# Reshaping a nanobody against a DUF2750 domain-containing protein

The nanobody covers a patch of its target, a DUF2750 domain-containing protein, where a loop lies beside a helix. Tryptophans and leucines give this surface a hydrophobic part, and charged side chains offer polar contacts nearby.

Target sequence: MPYKLNEKQFTSISNLSEAERYDYFMRNVAKWEEIWSLHSPEGWVELSVDDGQACLPIWPHPDFAAAWAVSEWTDCKPKAIKLAVWLERWTAGLEGDDTVLAIFPVNEGEGMILTPAELEAALLAECEE

Starting nanobody: QVQLQESGGGLVQAGDSLRLSCTTSGSTEDIDRTGWFRQAPGEEREFGASITWGGSADYADSVKGRFTISRDNAKNTVYLQMNSLKAEDTAVYYCAARIIPGGTSTSLYGYWGQGTQVTVSS

Here is the predicted structure of the unmutated complex.
């Protein structure tokens, strides 16, 4: 179950800068131990970034993922990935596939781009605080 | 956890057809794609085909037009119909499932069956 997020918090957090959303993401994923992305019967949402590289968008809470899922993404639903599963399976798999991550994109702003190894290092450092 | 069980392998002659089955159990709602890989003696596992829950399929060039992957979601079963088999198709065929996105790399697949032998004699 995701943490409670009211409308004022949602709006305030969505209006944070890219760097602030990055920090918010790391803190809340480390605390609540869930990463969220978007999924449909056709699989996980993947984007193309520079030079056609595959990119997975990720969020700290389903409401942010759902709000991002407009236009061609309206058939997608937020789906949680437990942090333990992410660290065990996702990092190595995505590194082997050269897929990068967009951290907490919003409709009005892109997310910071990380490799899966960079994300894992940041999350592990946050968990040790 | 996800468990996978293959069946349907065997010895056939070149030109024959064979149908493999893969039944999944456990946390099947977590599966992104189910697919088939194969491994000939002395070689790496290579991607054959995969299918999403919604039925979208992907194929390696080496099997396009000859192999068809399909699924019966009510039975949690994925099938590989292999037609016009060649000696080069001789391999252990592994059913695999992944919970993460990406291409065709084995690194994306976290769950594997024990494998079923397909031998195609000339």

Every structure and binding outcome here is a computational prediction, not a measurement. Residues are numbered sequentially along each chain, with no antibody scheme. Each round makes swaps in the binder, starting from the baseline, the best design so far.

## Round 1: Ser56→Arg and Ile100→Phe

Problem: In CDR2, Ser56 hydrogen-bonds to target Glu42; in CDR3, Ile100 rests on target Trp90 and Gly93. Would arginine and phenylalanine be a gain or a loss for binding?

Solution: A predicted loss, so the baseline stays. The variant has no reliable placement on the target. Either larger side chain might crowd the interface.

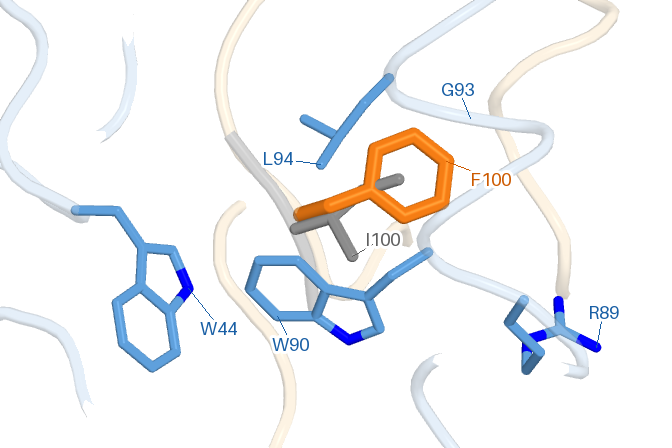
Ile100→Phe near target Trp44, Trp90 and Leu94, with the old side chain gray, the new one orange and target residues blue. Each close-up shows one of several predicted models, with close polar atoms joined by dashes; a bond that most other predictions lack is treated as absent in the text.

## Round 2: Leu108→Gly

Problem: Leu108 in CDR3 lies against Gly93 and Asp97 of the target helix. Were the binder to carry glycine here, how would it fare?

Solution: Far better, by prediction, and this becomes the baseline. Gly108 only grazes Gly93, but binder Arg98 gains a salt bridge to target Asp97, Ile100 reaches target Leu94, and Trp53 meets target Pro41. Binder Gly103 loses its backbone hydrogen bond to Asp97. Removing bulk probably lets CDR3 settle more snugly against the helix.

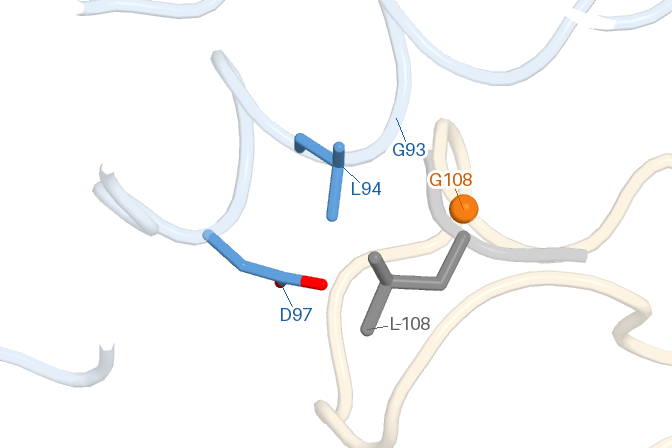
Leu108→Gly beside target Gly93, Leu94 and Asp97.

## Round 3: Asp32→Glu and Gly108→Ser

Problem: Asp32 in CDR1 hydrogen-bonds to target His39 and the backbone of target Trp44, and also rests against that tryptophan. Gly108 grazes target Gly93. Does binding survive glutamate and serine intact?

Solution: No, predicted binding weakens greatly. Glu32 touches target Gly43 and Trp44 without either hydrogen bond, and Ser108 brushes target Asp97. The binder's Gly103 bond returns, while its Arg98 salt bridge and Ile100's contact with target Leu94 vanish. Glutamate may be too long, or serine may displace CDR3.

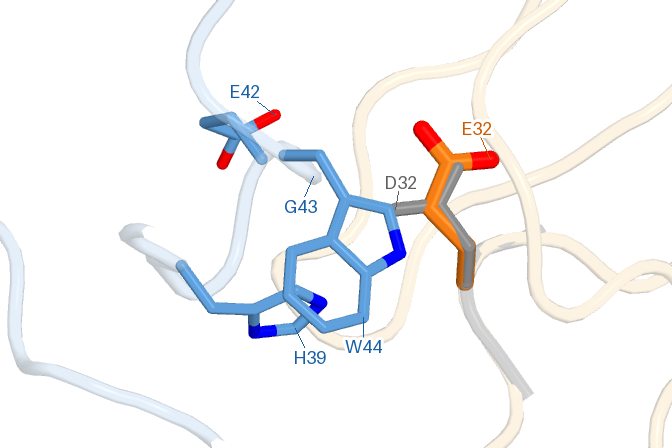
Asp32→Glu with target His39, Gly43 and Trp44.

## Round 4: Ser105→Lys

Problem: Ser105 in CDR3 hydrogen-bonds to target Asp97 through both backbone and side chain. Does lysine help, hurt or make no difference?

Solution: It hurts predicted binding badly, and no trustworthy pose emerges. Lysine complements aspartate in charge, but in this baseline that apparently cannot replace serine's short-reach hydrogen bonding.

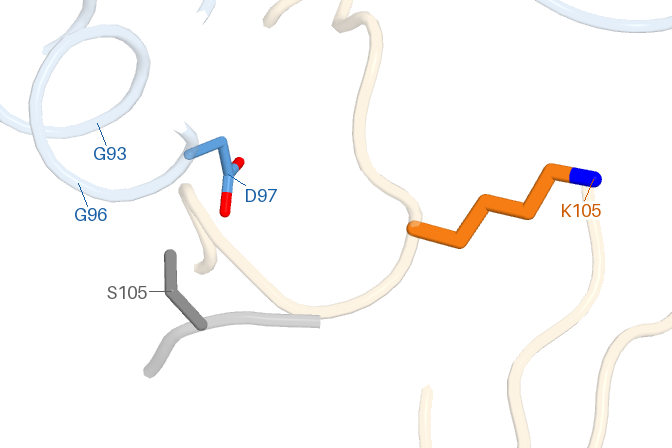
Ser105→Lys, laid onto the earlier design's pose, near target Gly93, Gly96 and Asp97.

## Round 5: Ile99→Leu

Problem: Ile99 in CDR3 bonds through its backbone to target Trp44 and leans on target Arg89. Is leucine harmful or helpful?

Solution: Neither, apparently: predicted binding is about level, and the baseline stays. Leu99 keeps the hydrogen bond but not the Arg89 contact. A bond made by the backbone can plausibly tolerate a similar hydrophobic side chain.

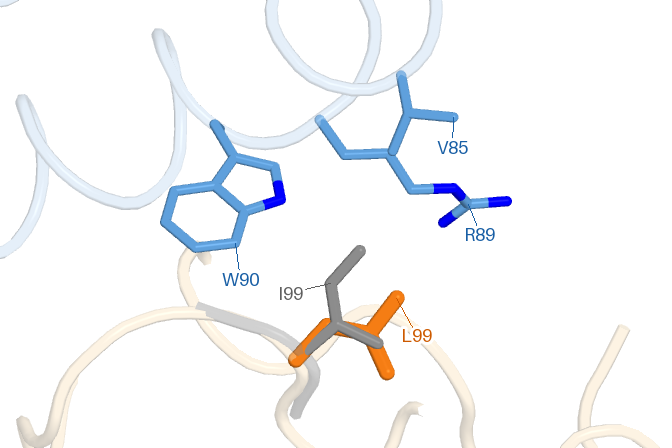
Ile99→Leu beside target Val85, Arg89 and Trp90.

## Round 6: Pro101→Leu and Ser107→Ile

Problem: In CDR3, Pro101 nestles among target Trp44, Glu46, Leu56, Trp90 and Leu94, while Ser107 skims target Ala92, Gly93 and Gly96. Would leucine and isoleucine be a gain or a loss?

Solution: A large predicted loss, with no dependable pose. Proline's compact ring may suit that hydrophobic cluster better than leucine does, though isoleucine could also crowd the helix.

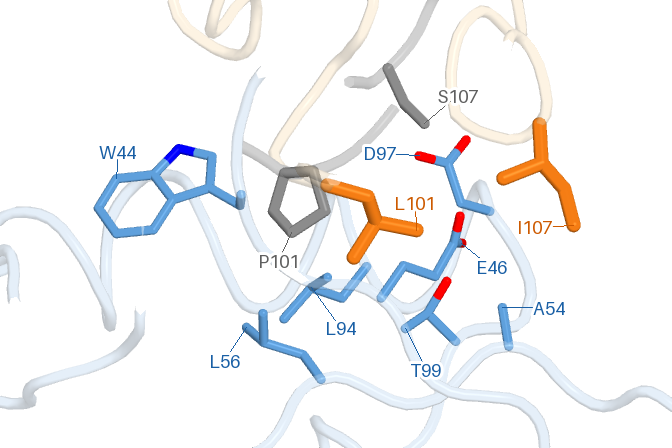
Pro101→Leu and Ser107→Ile with target Trp44, Glu46, Leu56 and Leu94.

## Round 7: Ser107→Gly

Problem: Ser107 makes only glancing contact with target Ala92, Gly93 and Gly96. How would a binder with glycine here fare?

Solution: On par with the baseline in the prediction, so serine stays. Gly107 just brushes Gly93, and the serine side chain seems to contribute little.

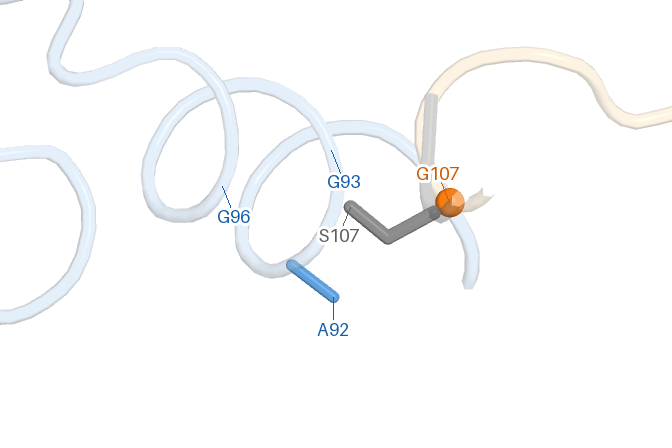
Ser107→Gly near target Ala92, Gly93 and Gly96.

## Round 8: Thr52→Tyr and Gly54→Tyr

Problem: In CDR2, Thr52 touches and hydrogen-bonds to target Glu42, and Gly54 bonds backbone to backbone with target Pro41. Does binding survive two tyrosines intact?

Solution: No, it is predicted to weaken sharply, and the binder's placement becomes uncertain. Two aromatic rings may be too bulky where the backbones approach so closely.

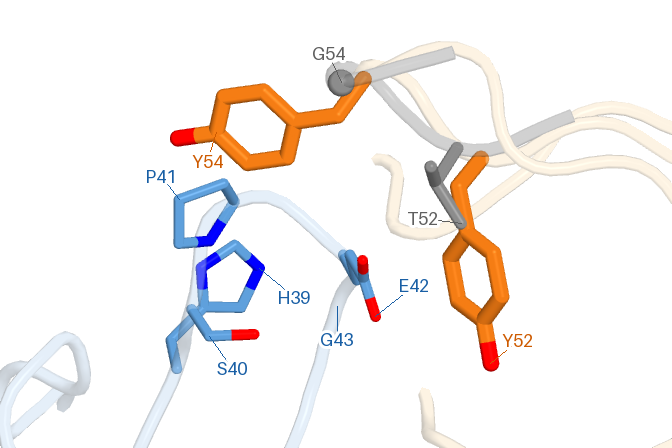
Thr52→Tyr and Gly54→Tyr beside target His39, Pro41 and Glu42.

## Round 9: Gly54→Arg and Gly108→Glu

Problem: Gly54 shares a backbone hydrogen bond with target Pro41, and Gly108 grazes target Gly93. Rate arginine and glutamate here: do they help, hurt or stay neutral?

Solution: They hurt computed binding greatly, leaving no credible pose. Either long side chain may lack room, and target Asp97 might repel the glutamate.

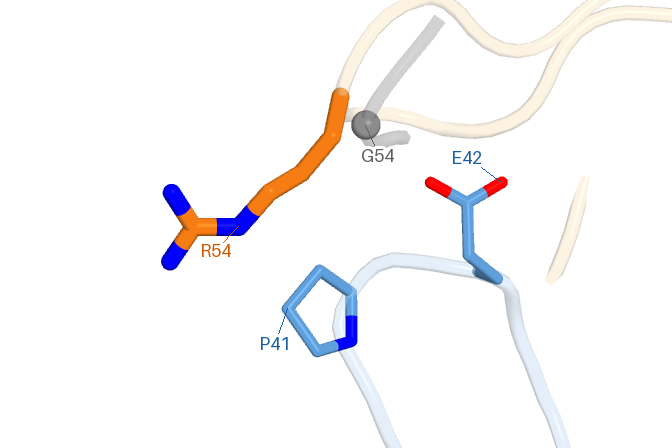
Gly54→Arg near target Pro41 and Glu42.

## Round 10: Ile100→Tyr

Problem: Ile100 sits against Trp90, Gly93 and Leu94 on the target helix. Is tyrosine harmful or helpful?

Solution: Very harmful, the prediction suggests, and new contacts cannot be assigned. Together with the less clear-cut phenylalanine of round 1, this implies that an aromatic ring fits here less well than branched, aliphatic isoleucine.

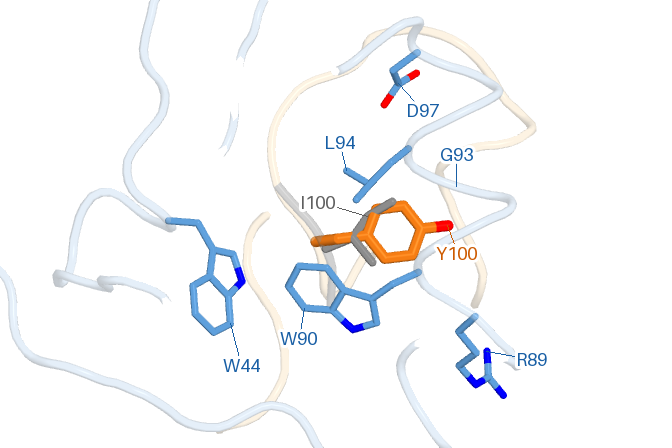
Ile100→Tyr among target Trp44, Trp90, Gly93 and Leu94.

## Round 11: Ser105→Lys and Gly110→Pro

Problem: In CDR3, Ser105 hydrogen-bonds to target Asp97, and the Gly110 backbone to target Arg89. Would lysine and proline together be a gain or a loss?

Solution: A predicted gain, and both enter the baseline. Lys105 hydrogen-bonds to the backbone of target Gly96, and Pro110 rests on Arg89. Since lysine alone fares badly in round 4, proline appears to make the difference, perhaps by stiffening CDR3 in a shape that accommodates lysine. Proline alone is untested.

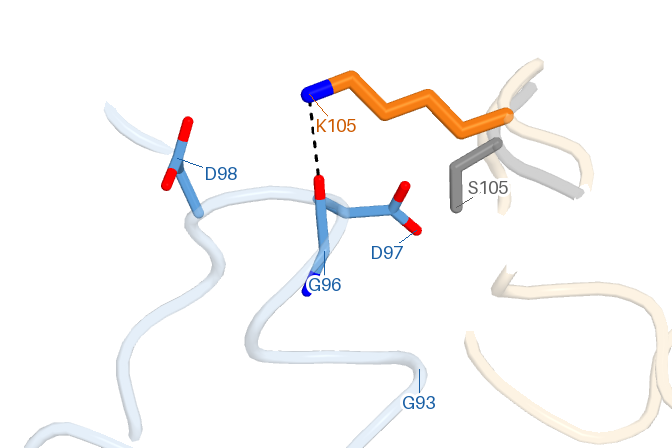
Ser105→Lys near target Gly93, Gly96, Asp97 and Asp98.

## Round 12: Gly54→Leu and Pro110→Glu

Problem: Gly54 bonds to the backbone of target Pro41, and Pro110 lies against target Arg89. Were the binder to carry leucine and glutamate, how would it fare?

Solution: Far worse than the baseline, by prediction, with no settled pose. Leucine may crowd the target loop, or losing proline may loosen CDR3, despite glutamate's possible attraction to Arg89.

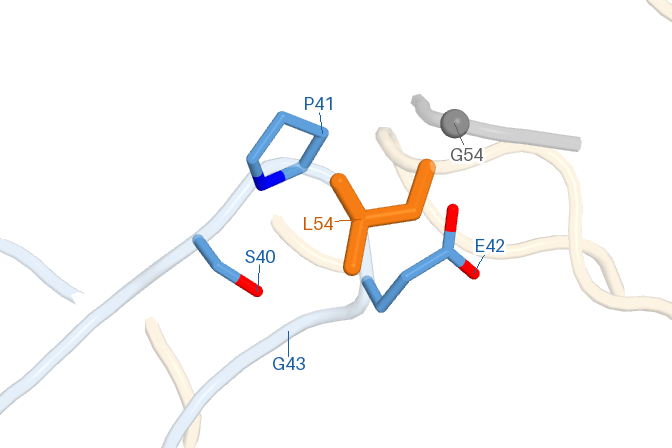
Gly54→Leu, laid onto the earlier design's pose, beside target Ser40, Pro41 and Glu42.

## Round 13: Gly55→Asp and Ile99→Lys

Problem: Gly55 in CDR2 brushes target Glu42. Ile99 bonds through its backbone to target Trp44 and contacts target Arg89 and Trp90. Does binding survive aspartate and lysine intact?

Solution: No, modelled binding falls steeply, and no clear pose remains. Each swap could bring like charges together: aspartate near Glu42, lysine near Arg89.

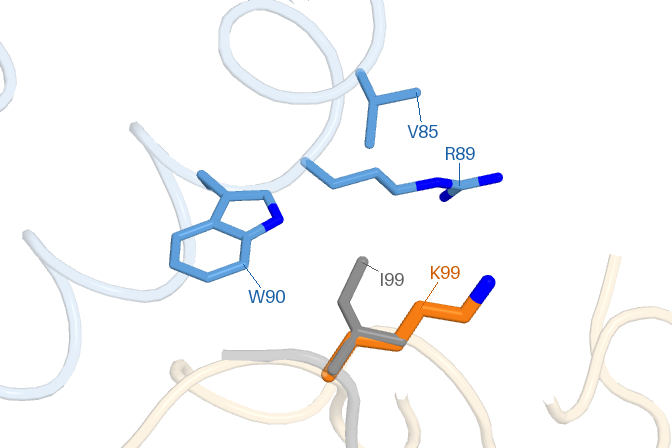
Ile99→Lys with target Val85, Arg89 and Trp90.

## Round 14: Asp32→Ser and Thr52→Ile

Problem: Asp32 hydrogen-bonds to the target's His39 and Trp44 backbone, and Thr52 to the target's Glu42 and Pro41 backbone. Do serine and isoleucine help, hurt or change nothing?

Solution: They hurt predicted binding severely, and the contacts are unresolved. Serine may be too short to stand in for aspartate, and isoleucine lacks threonine's hydroxyl. Either could be responsible.

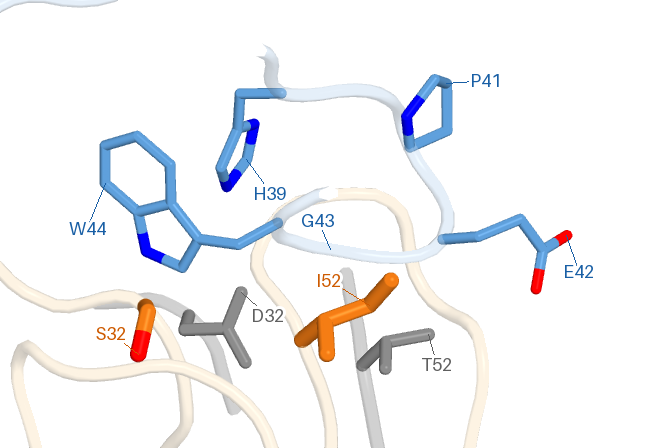
Asp32→Ser and Thr52→Ile near target His39, Pro41, Glu42 and Trp44.

## Round 15: Gly102→His

Problem: Gly102 in CDR3 lightly touches target Glu46 and Asp97. Is histidine harmful or helpful?

Solution: Very harmful to predicted binding, with no convincing placement. Such light contacts do not explain the drop; the loop may need glycine's small size or backbone freedom just after binder Pro101.

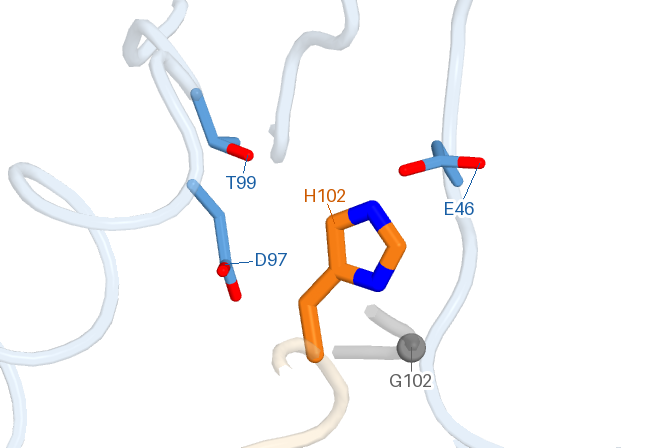
Gly102→His beside target Glu46, Asp97 and Thr99.

## Round 16: Ser56→Pro and Pro101→Ala

Problem: The Ser56 backbone hydrogen-bonds to target Glu42, and Pro101 sits among target Trp44, Leu56, Trp90 and Leu94. Would proline at 56 and alanine at 101 be a gain or a loss?

Solution: A large computed loss, without a reliable pose. Proline has no backbone amide hydrogen to donate, and alanine would fill less of the hydrophobic cluster, so both are suspects.

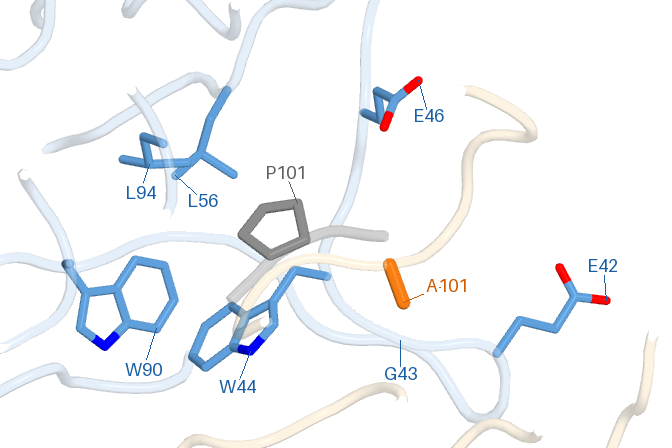
Pro101→Ala among target Trp44, Leu56, Trp90 and Leu94.

## Round 17: Ile99→Leu and Thr106→Glu

Problem: Ile99 bonds through its backbone to target Trp44 and leans on target Arg89 and Trp90. Thr106, also in CDR3, has no lasting target contact. How would a binder with leucine and glutamate fare?

Solution: Better, by prediction, and both are kept. Leu99 makes the same contacts, and Glu106 finds no consistent partner. Binder Thr52 loses its hydrogen bond to target Glu42, Trp53 its backbone bond with target Pro41, and Pro101 its contact with target Leu94. The contacts do not explain the gain. Leucine's neutral showing in round 5 hints at a role for glutamate, but that baseline differs.

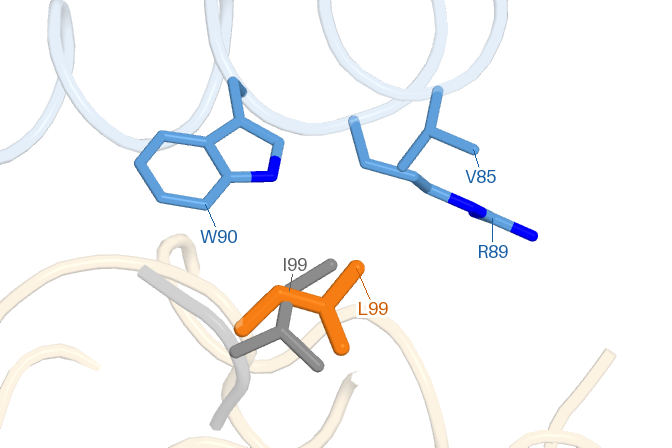
Ile99→Leu near target Val85, Arg89 and Trp90.

## The resulting design

The best design comes from round 17 and is predicted to bind far better than the start, with a confidently modelled interface. It carries Ile99→Leu, Ser105→Lys, Thr106→Glu, Leu108→Gly and Gly110→Pro, all in CDR3.

Final nanobody: QVQLQESGGGLVQAGDSLRLSCTTSGSTEDIDRTGWFRQAPGEEREFGASITWGGSADYADSVKGRFTISRDNAKNTVYLQMNSLKAEDTAVYYCAARLIPGGTKESGYPYWGQGTQVTVSS

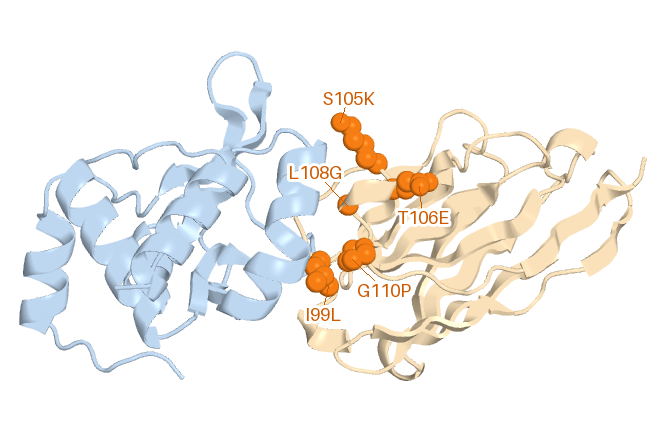
The whole final complex, with the target pale blue, the binder pale orange and side chains that differ from the start as orange spheres.

## What this target wants from a binder

Along the target helix and neighbouring Trp44, the predictions favor aliphatic binder residues: leucine or isoleucine at 99, isoleucine at 100 and proline at 101. Glycine at 108 is the clearest single gain, accompanied by a salt bridge from binder Arg98 to target Asp97. Binder Pro110 and Tyr111 rest on target Arg89. Lys105 is favored only alongside Pro110, and Glu106 is tested only with Leu99.

At the target loop, the predictions favor keeping the binder's short hydrogen-bonding residues, Asp32, Thr52 and Ser56, with Gly54 for close backbone contact, although this evidence comes from paired swaps.

They disfavor an aromatic ring at 100 and histidine in place of Gly102. Less certainly, they also argue against bulk at 52 and 54, and against charges that match nearby target residues.